Side-chain replacements in a minibinder against a protein tyrosine phosphatase

The target was a protein tyrosine phosphatase from Pseudomonadota.

Target sequence: MFQDILFVCVGNICRSPMAEALLKQHLASAHVHINSAGIAALVGQAVYPEIQGIMDRDGIATGQHQARQLTAQMVRQADLILVMQSSQQSYIHNMESTARGKVHLLGKWQEIEIPDPYQKSEEYVEYVYKLINTSVKDWSSRLWLQEGKDK

Starting binder sequence: QKFNRKESERVWERLKDKPSLSKKEVKEAEKQLKAILDYLKDNPDLSDGERLDTIALAAQVASLLQGQTEESKKLIDEFMKFQ

The predicted pose of the binder on its target:
């Protein structure tokens, strides 16, 4: 049963905190812990302003996010790890070989990777936001089915 | 200065736990971060694994800097482009 979900991207200021916030809003379970981290985070950084602007616009709480550096301990403790791109999946597999069965692409169910929106046009950032939102909903639907509760 | 992975790692290991850095130590970290960032720019054909490892090392070295100088601020800004 999935109780600890970890979203990973490179910097932990764009894609992974967005995915974290979206899953938290959609998944109302008190027993699921949802967090994020970056492969190369500058620890303590807030959500990137353009991303924060979209989250504020749509009423999605990001809390007081502070970027975190991904550690082997975080990888070992997570039940499910969702990454944006296959390179990040490979990175985590090399960091902790025992994690091979629990690291998946966030975009798995749409057969896509989630591109980096940093310093891209407003239109492109919206596109990435929609990809992440759809992918989070796909995973949320499957997590609830495995828990044997609602559809 | 050309990027040397082991030298950058040694600098980070030596300085990571200090409560503050001397001016010489700040310049040492700046030199390493600049070398890492130049290497990333000069080598666009790195494998995904090597590129991510190198960006992660840049993050470690960048964490030593707090914008103590204009060079530190510039280098941190350049690092932030590796989202």
């Amino acid at each position: 049963m999935f109780q600890d979900i970890l979203f990973v991207c490179v910097g932990n200021i764009c894609r992974s905190p967005m995915a974290e916030a979206l899953l938290k809003q959609h998944l109302a379970s008190a027993h699921v812990h949802i967090n994020s981290a970056g492969i190369a985070a500058l620890v303590g950084q807030a959500v990137y302003p353009e991303i924060q602007g979209i989250m504020d616009r749509d009423g999605i709480a990001t809390g007081q996010h502070q970027a975190r550096q991904l550690t082997a301990q975080m990888v070992r403790q997570a039940d499910l790890i969702l990454v944006m791109q296959s390179s990040q999946q490979s990175y985590i597999h090399n960091m902790e070989s025992t994690a091979r069965g629990k690291v998946h692409l966030l975009g798995k169910w749409q057969e896509i990777e989630i591109p980096d929106p940093y310093q891209k046009s407003e239109e492109y950032v919206e596109y990435v936001y929609k990809l992440i939102n759809t992918s989070v909903k796909d995973w949320s639907s499957r997590l609830w089915l495995q828990e044997g509760k609602d559809k | 200065q050309k990027f040397n992975r082991k030298e950058s790692e040694r600098v980070w290991e030596r300085l990571k736990d200090k409560p503050s850095l001397s001016k010489k130590e700040v310049k040492e970290a700046e030199k390493q971060l600049k070398a890492i960032l130049d290497y990333l720019k000069d080598n666009p054909d790195l494998s995904d694994g090597e590129r991510l490892d190198t960006i992660a090392l840049a993050a470690q070295v960048a964490s030593l800097l707090q914008g103590q100088t204009e060079e530190s601020k510039k280098l941190i800004d350049e690092f932030m482009k590796f989202q």

Every structure and outcome described here was computed rather than measured, with each effect resting on a model's assessment of the predicted interface.

The first trial made the replacement Ala59Tyr in the starting binder, which served as the template, the best design so far. Once this variant was adopted, the binder was predicted to hold the target far more loosely. Ala59, in the binder's third helix, had rested against Ala40 in a target loop, whereas the variant had no reliable bound position. Two alanines in contact suggested a close approach with little room for an aromatic ring.

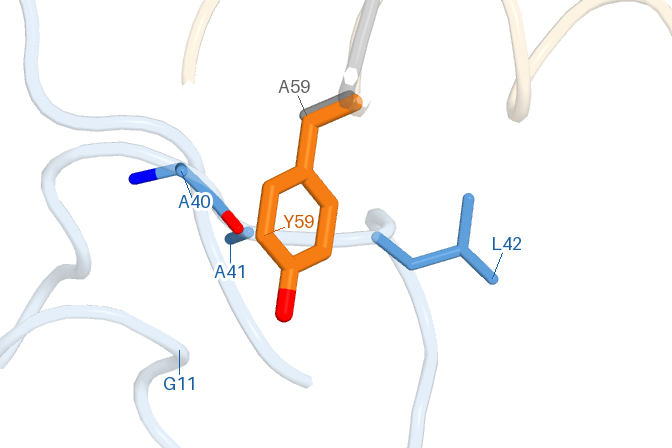
Ala59Tyr overlaid on the template's pose near target Gly11, Ala40, Ala41 and Leu42, with the old side chain gray, the new one orange and target residues blue. Only one of the repeated predictions is pictured each time, with dashes for its possible hydrogen bonds; the discussion ignores those that don't recur across predictions.

With Asp48Ser introduced in the same helix, predicted affinity held about steady. The aspartate had packed against the target's Ser87, which the shorter serine only grazed. Neither the negative charge nor the fuller contact seemed essential, but the template kept Asp48.

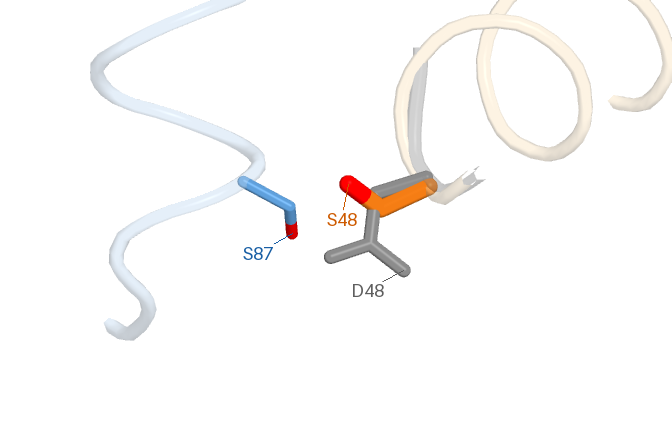
Asp48Ser beside target Ser87.

Given Asp53Ile, also in the third helix, the variant was expected to fall short of the template in binding. Isoleucine packed against the target's Tyr91, which aspartate had only brushed, and binder Leu52 gained contact with target Gln88. However, binder Asp48 and Ile55 lost their packing on target Ser87 and Ala40, respectively. The new hydrophobic contact may have come at the cost of the wider fit.

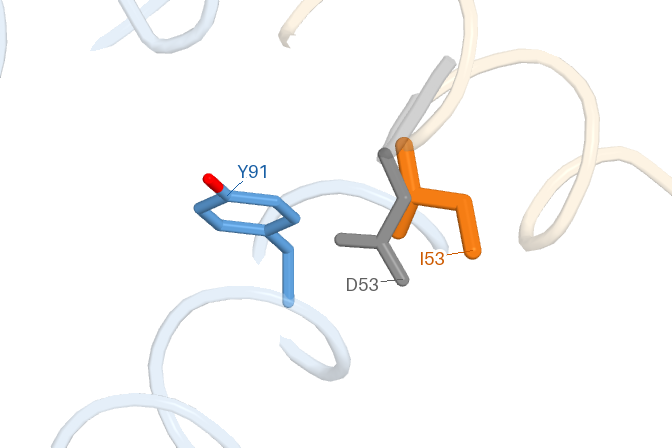
Asp53Ile beside target Tyr91.

Once Lys81Phe was made in the fourth helix, the binder was predicted to bind much more weakly. Lysine had only skimmed the target's Tyr118 and Gln119, yet with phenylalanine the complex could not be modelled confidently. Such light contacts did not explain so large an effect.

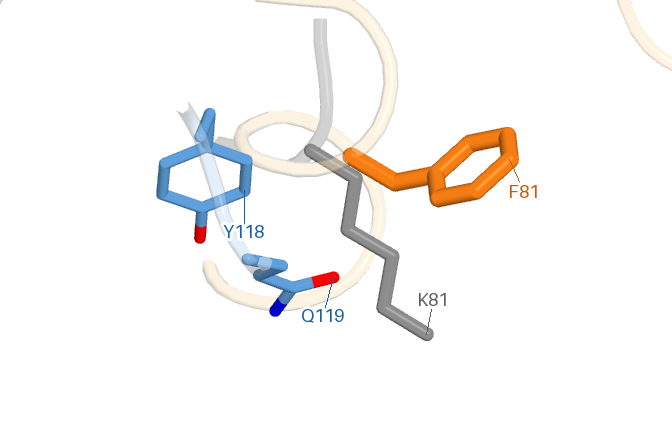
Lys81Phe near target Tyr118 and Gln119.

With Ser63Pro in place, computed affinity fell sharply. Serine, in the third helix, had made glancing contact with the target's Leu42, and the variant found no dependable pose. Proline lacks a backbone amide hydrogen and strains helices, so it probably distorted this part of the binder.

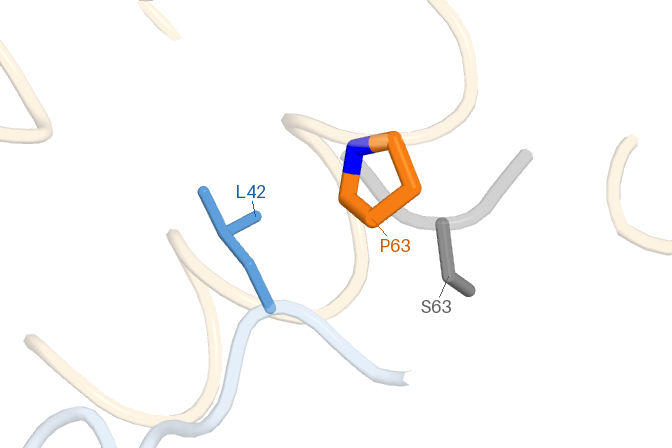
Ser63Pro near target Leu42.

Given Leu52Ile, the variant was expected to bind far less well than the template. Leucine had reached from the third helix to the target's Ile39, Ser87 and Tyr91, and its isomer yielded no trustworthy complex. Isoleucine is similarly hydrophobic but branches closer to the backbone, which suggested that shape mattered here.

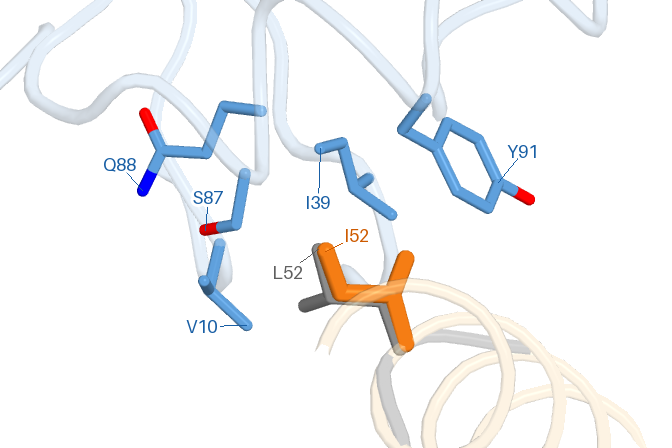
Leu52Ile overlaid on the template's pose among target Val10, Ile39, Ser87, Gln88 and Tyr91.

Once Leu52Ala was adopted, the modelled grip on the target was again far looser, and the binder's placement was uncertain. A methyl group presumably could not fill the space that leucine had occupied between the target's Ile39 and Tyr91.

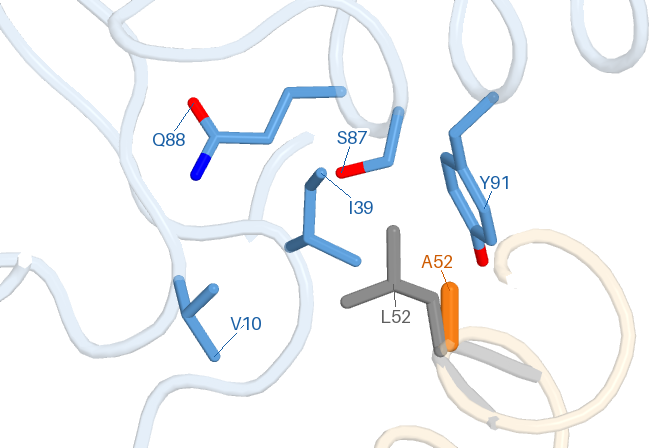
Leu52Ala overlaid on the template's pose among target Val10, Ile39, Ser87, Gln88 and Tyr91.

With Met80Pro introduced in the fourth helix, predicted affinity fell. Methionine had lain against the target's Leu42, while proline merely grazed its Tyr118. Binder Leu52 picked up target Val10 and Gln88, and binder Ala56 met target Tyr91, but binder Ile55 left target Ala40. The gains apparently could not offset the lost hydrophobic packing and the likely strain on the helix.

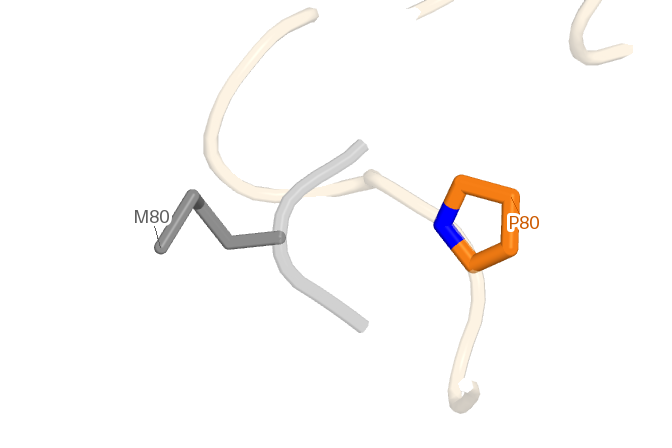
Met80Pro with the template overlaid on the variant's pose and no target residue close enough to be drawn.

Given Ile55Val in the third helix, the variant was expected to trail the template in binding. Both side chains packed against the target's Ala40, so no change of partner explained the decline. Valine, shorter by one carbon, may have filled the space less completely.

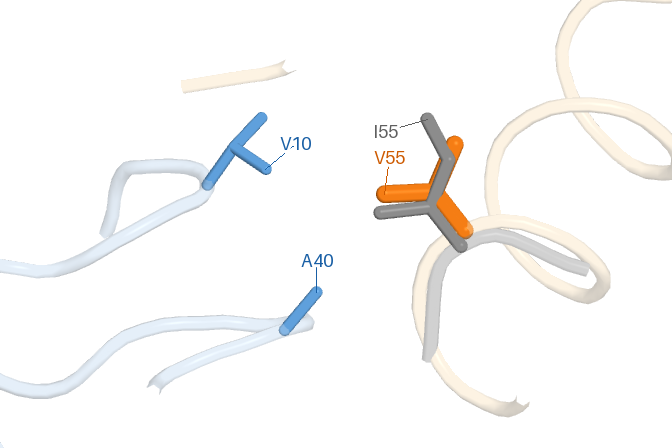
Ile55Val near target Val10 and Ala40.

Once Leu52Met was made, the binder was predicted to hold the target far less tightly, and no convincing pose emerged. Methionine is close to leucine in size but unbranched and more flexible. Together with the isoleucine and alanine results, this implied that the site formed by the target's Ile39, Ser87 and Tyr91 favored leucine's particular shape.

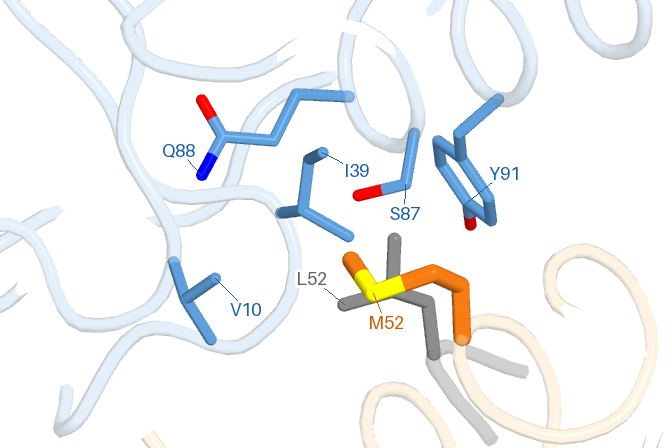
Leu52Met among target Val10, Ile39, Ser87, Gln88 and Tyr91.

With Ile76Phe introduced in the fourth helix, modelled affinity dropped steeply. Isoleucine had only brushed the target's Leu42, and the variant could not be placed with confidence. The ring might have crowded the target loop or the binder's own helices, although the contacts left the cause unclear.

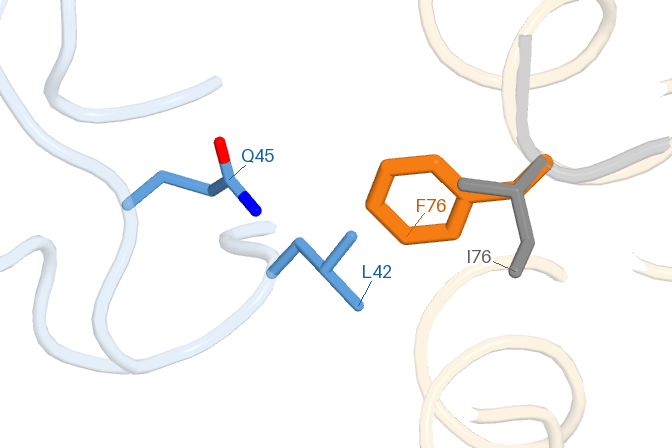
Ile76Phe overlaid on the template's pose near target Leu42 and Gln45.

Given Asp48Leu, the variant was expected to fall far short of the template in binding. The aspartate's packing on target Ser87 gave way to an unreliable pose. Since serine had been tolerated, loss of charge was an unlikely explanation. More plausibly, this position suited a compact polar side chain and not a bulkier, oily one.

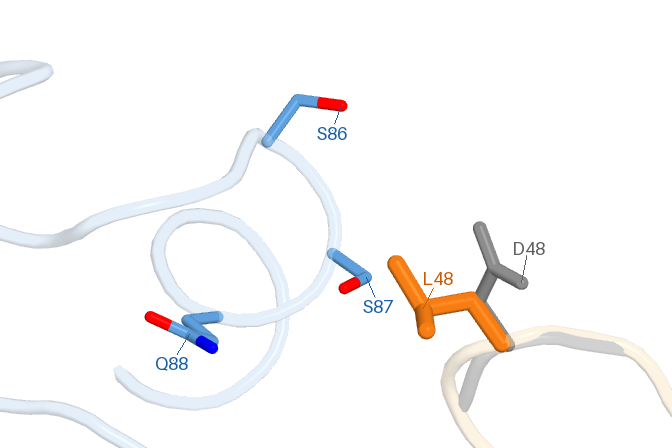
Asp48Leu overlaid on the template's pose beside target Ser86, Ser87 and Gln88.

Once Ala59Arg was adopted, the binder was predicted to bind much more loosely, with no credible arrangement on the target. Where alanine had fitted against the target's Ala40, arginine brought a long chain and a charge that would be costly to bury.

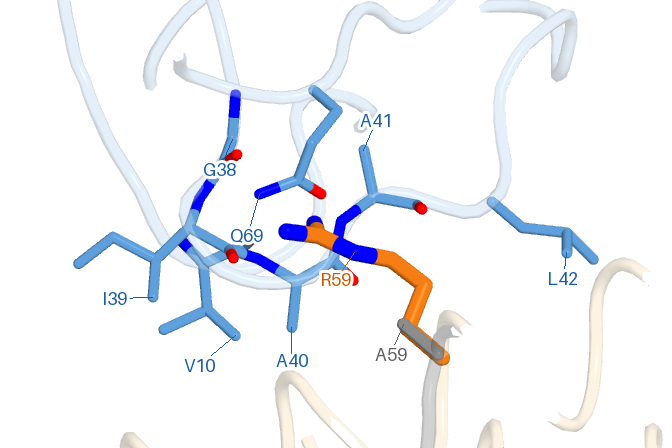
Ala59Arg overlaid on the template's pose near target Val10, Ile39, Ala40, Ala41, Leu42 and Gln69.

With Ala59Lys introduced, computed affinity likewise fell a long way and the pose was doubtful. Tyrosine, arginine and lysine were not all charged, but all were much larger than alanine. Lack of room opposite the target's Ala40 was the simplest common explanation.

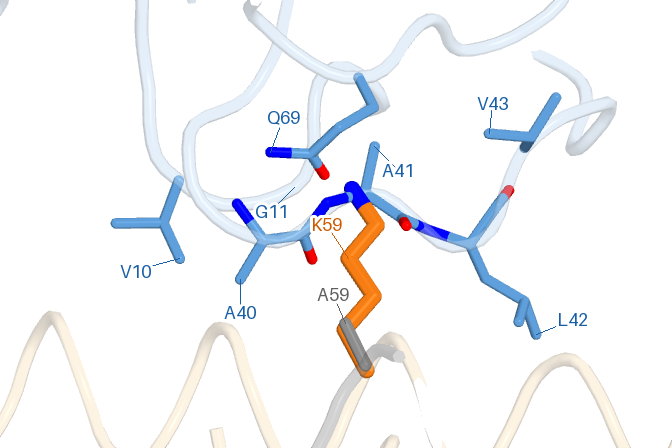
Ala59Lys overlaid on the template's pose near target Val10, Gly11, Ala40, Ala41, Leu42 and Val43.

Given Asp77Lys in the fourth helix, the variant was expected to surpass the template in binding, and it became the new template. Neither residue made sustained contact with the target, so direct interactions did not account for the gain. The charge reversal might have acted at a distance, or lysine's greater helix propensity might have steadied the binder.

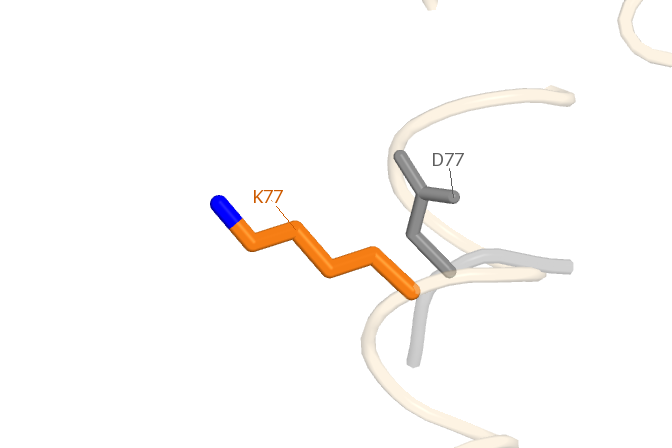
Asp77Lys, with no target residue close enough to be drawn.

Once Gln83Asn was added at the binder's C-terminus, predicted binding became looser than that of the Asp77Lys template. There, Gln83 had packed against the target's Ile13 and Tyr118 while its backbone formed a hydrogen bond to target Arg15. Asparagine retained the packing and bonded to the backbone of target Gly11, but the link to Arg15 was gone. The shorter side chain may have seated the terminus less favorably, and Gln83 was kept.

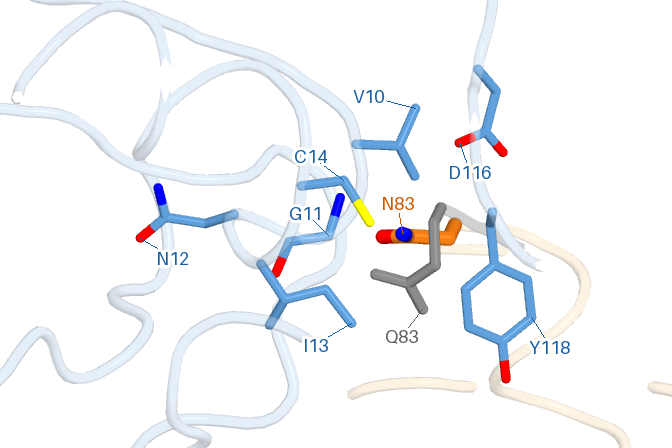
Gln83Asn among target Gly11, Asn12, Ile13, Cys14, Asp116 and Tyr118.

With Ser63Asn introduced into the Asp77Lys template, predicted affinity rose, and the replacement was kept. Whereas serine had only grazed the target's Leu42, asparagine packed against Leu42 and Val43 and hydrogen-bonded to the backbone of Ala41 and Val43 in that loop. Binder Gln66 also gained packing on target Leu42 and a hydrogen bond to the backbone of target Val43. Binder Leu52 reached target Gln88, although binder Ile55 lost its packing on target Ala40. An amide can both donate and accept hydrogen bonds, which probably suited the exposed backbone of this hydrophobic loop.

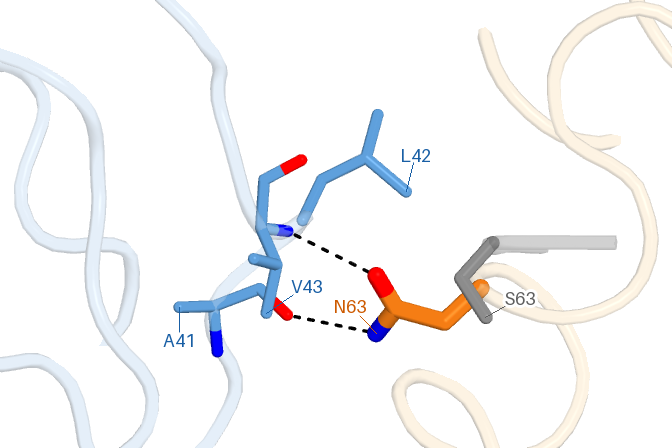
Ser63Asn beside target Ala41, Leu42 and Val43.

The best design overall carried Asp77Lys and Ser63Asn. It was predicted to bind far better than the starting binder, and its interface was modelled with confidence.

Final binder sequence: QKFNRKESERVWERLKDKPSLSKKEVKEAEKQLKAILDYLKDNPDLSDGERLDTIALAAQVANLLQGQTEESKKLIKEFMKFQ

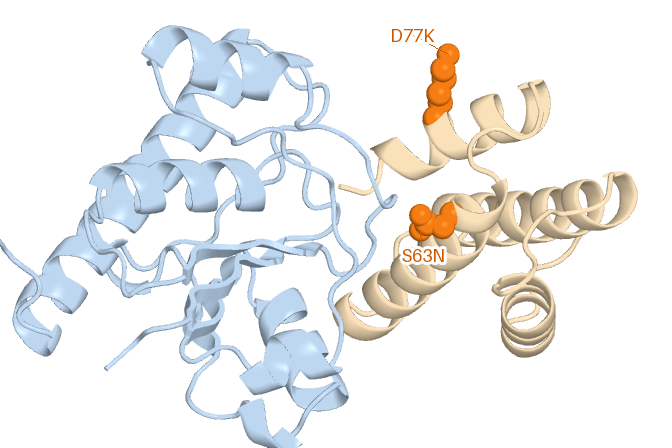
The final complex, with the target pale blue, the binder pale orange and the side chains from Ser63Asn and Asp77Lys as orange spheres.

The predictions favored a binder that fitted closely around the target loop running from Ile39 to Gln45. Binder position 52 called for leucine, set among target Val10, Ile39, Ser87, Gln88 and Tyr91, with binder Ala56 also touching Tyr91. Position 59 called for a small side chain, alanine, opposite target Ala40. The binder's hydrophobic Phe79 and Met80 covered target Ala40 and Leu42, respectively. The amides of binder Asn63 and Gln66 engaged the loop's backbone, and Gln66 also hydrogen-bonded to target Gln45. Elsewhere on the binder, the predictions preferred a compact polar residue at 48 beside target Ser87, glutamine at 83 against target Ile13 and Tyr118, isoleucine over valine at 55, and lysine over aspartate at 77, away from direct contact.

They disfavored large side chains at binder position 59, smaller or differently shaped substitutes for Leu52, and proline at the helical positions 63 and 80. Added hydrophobic bulk at 48, 53, 76 and 81 also lowered predicted affinity. At this interface, the modelled benefit came from preserving the existing hydrophobic fit and supplying polar partners for the target's backbone.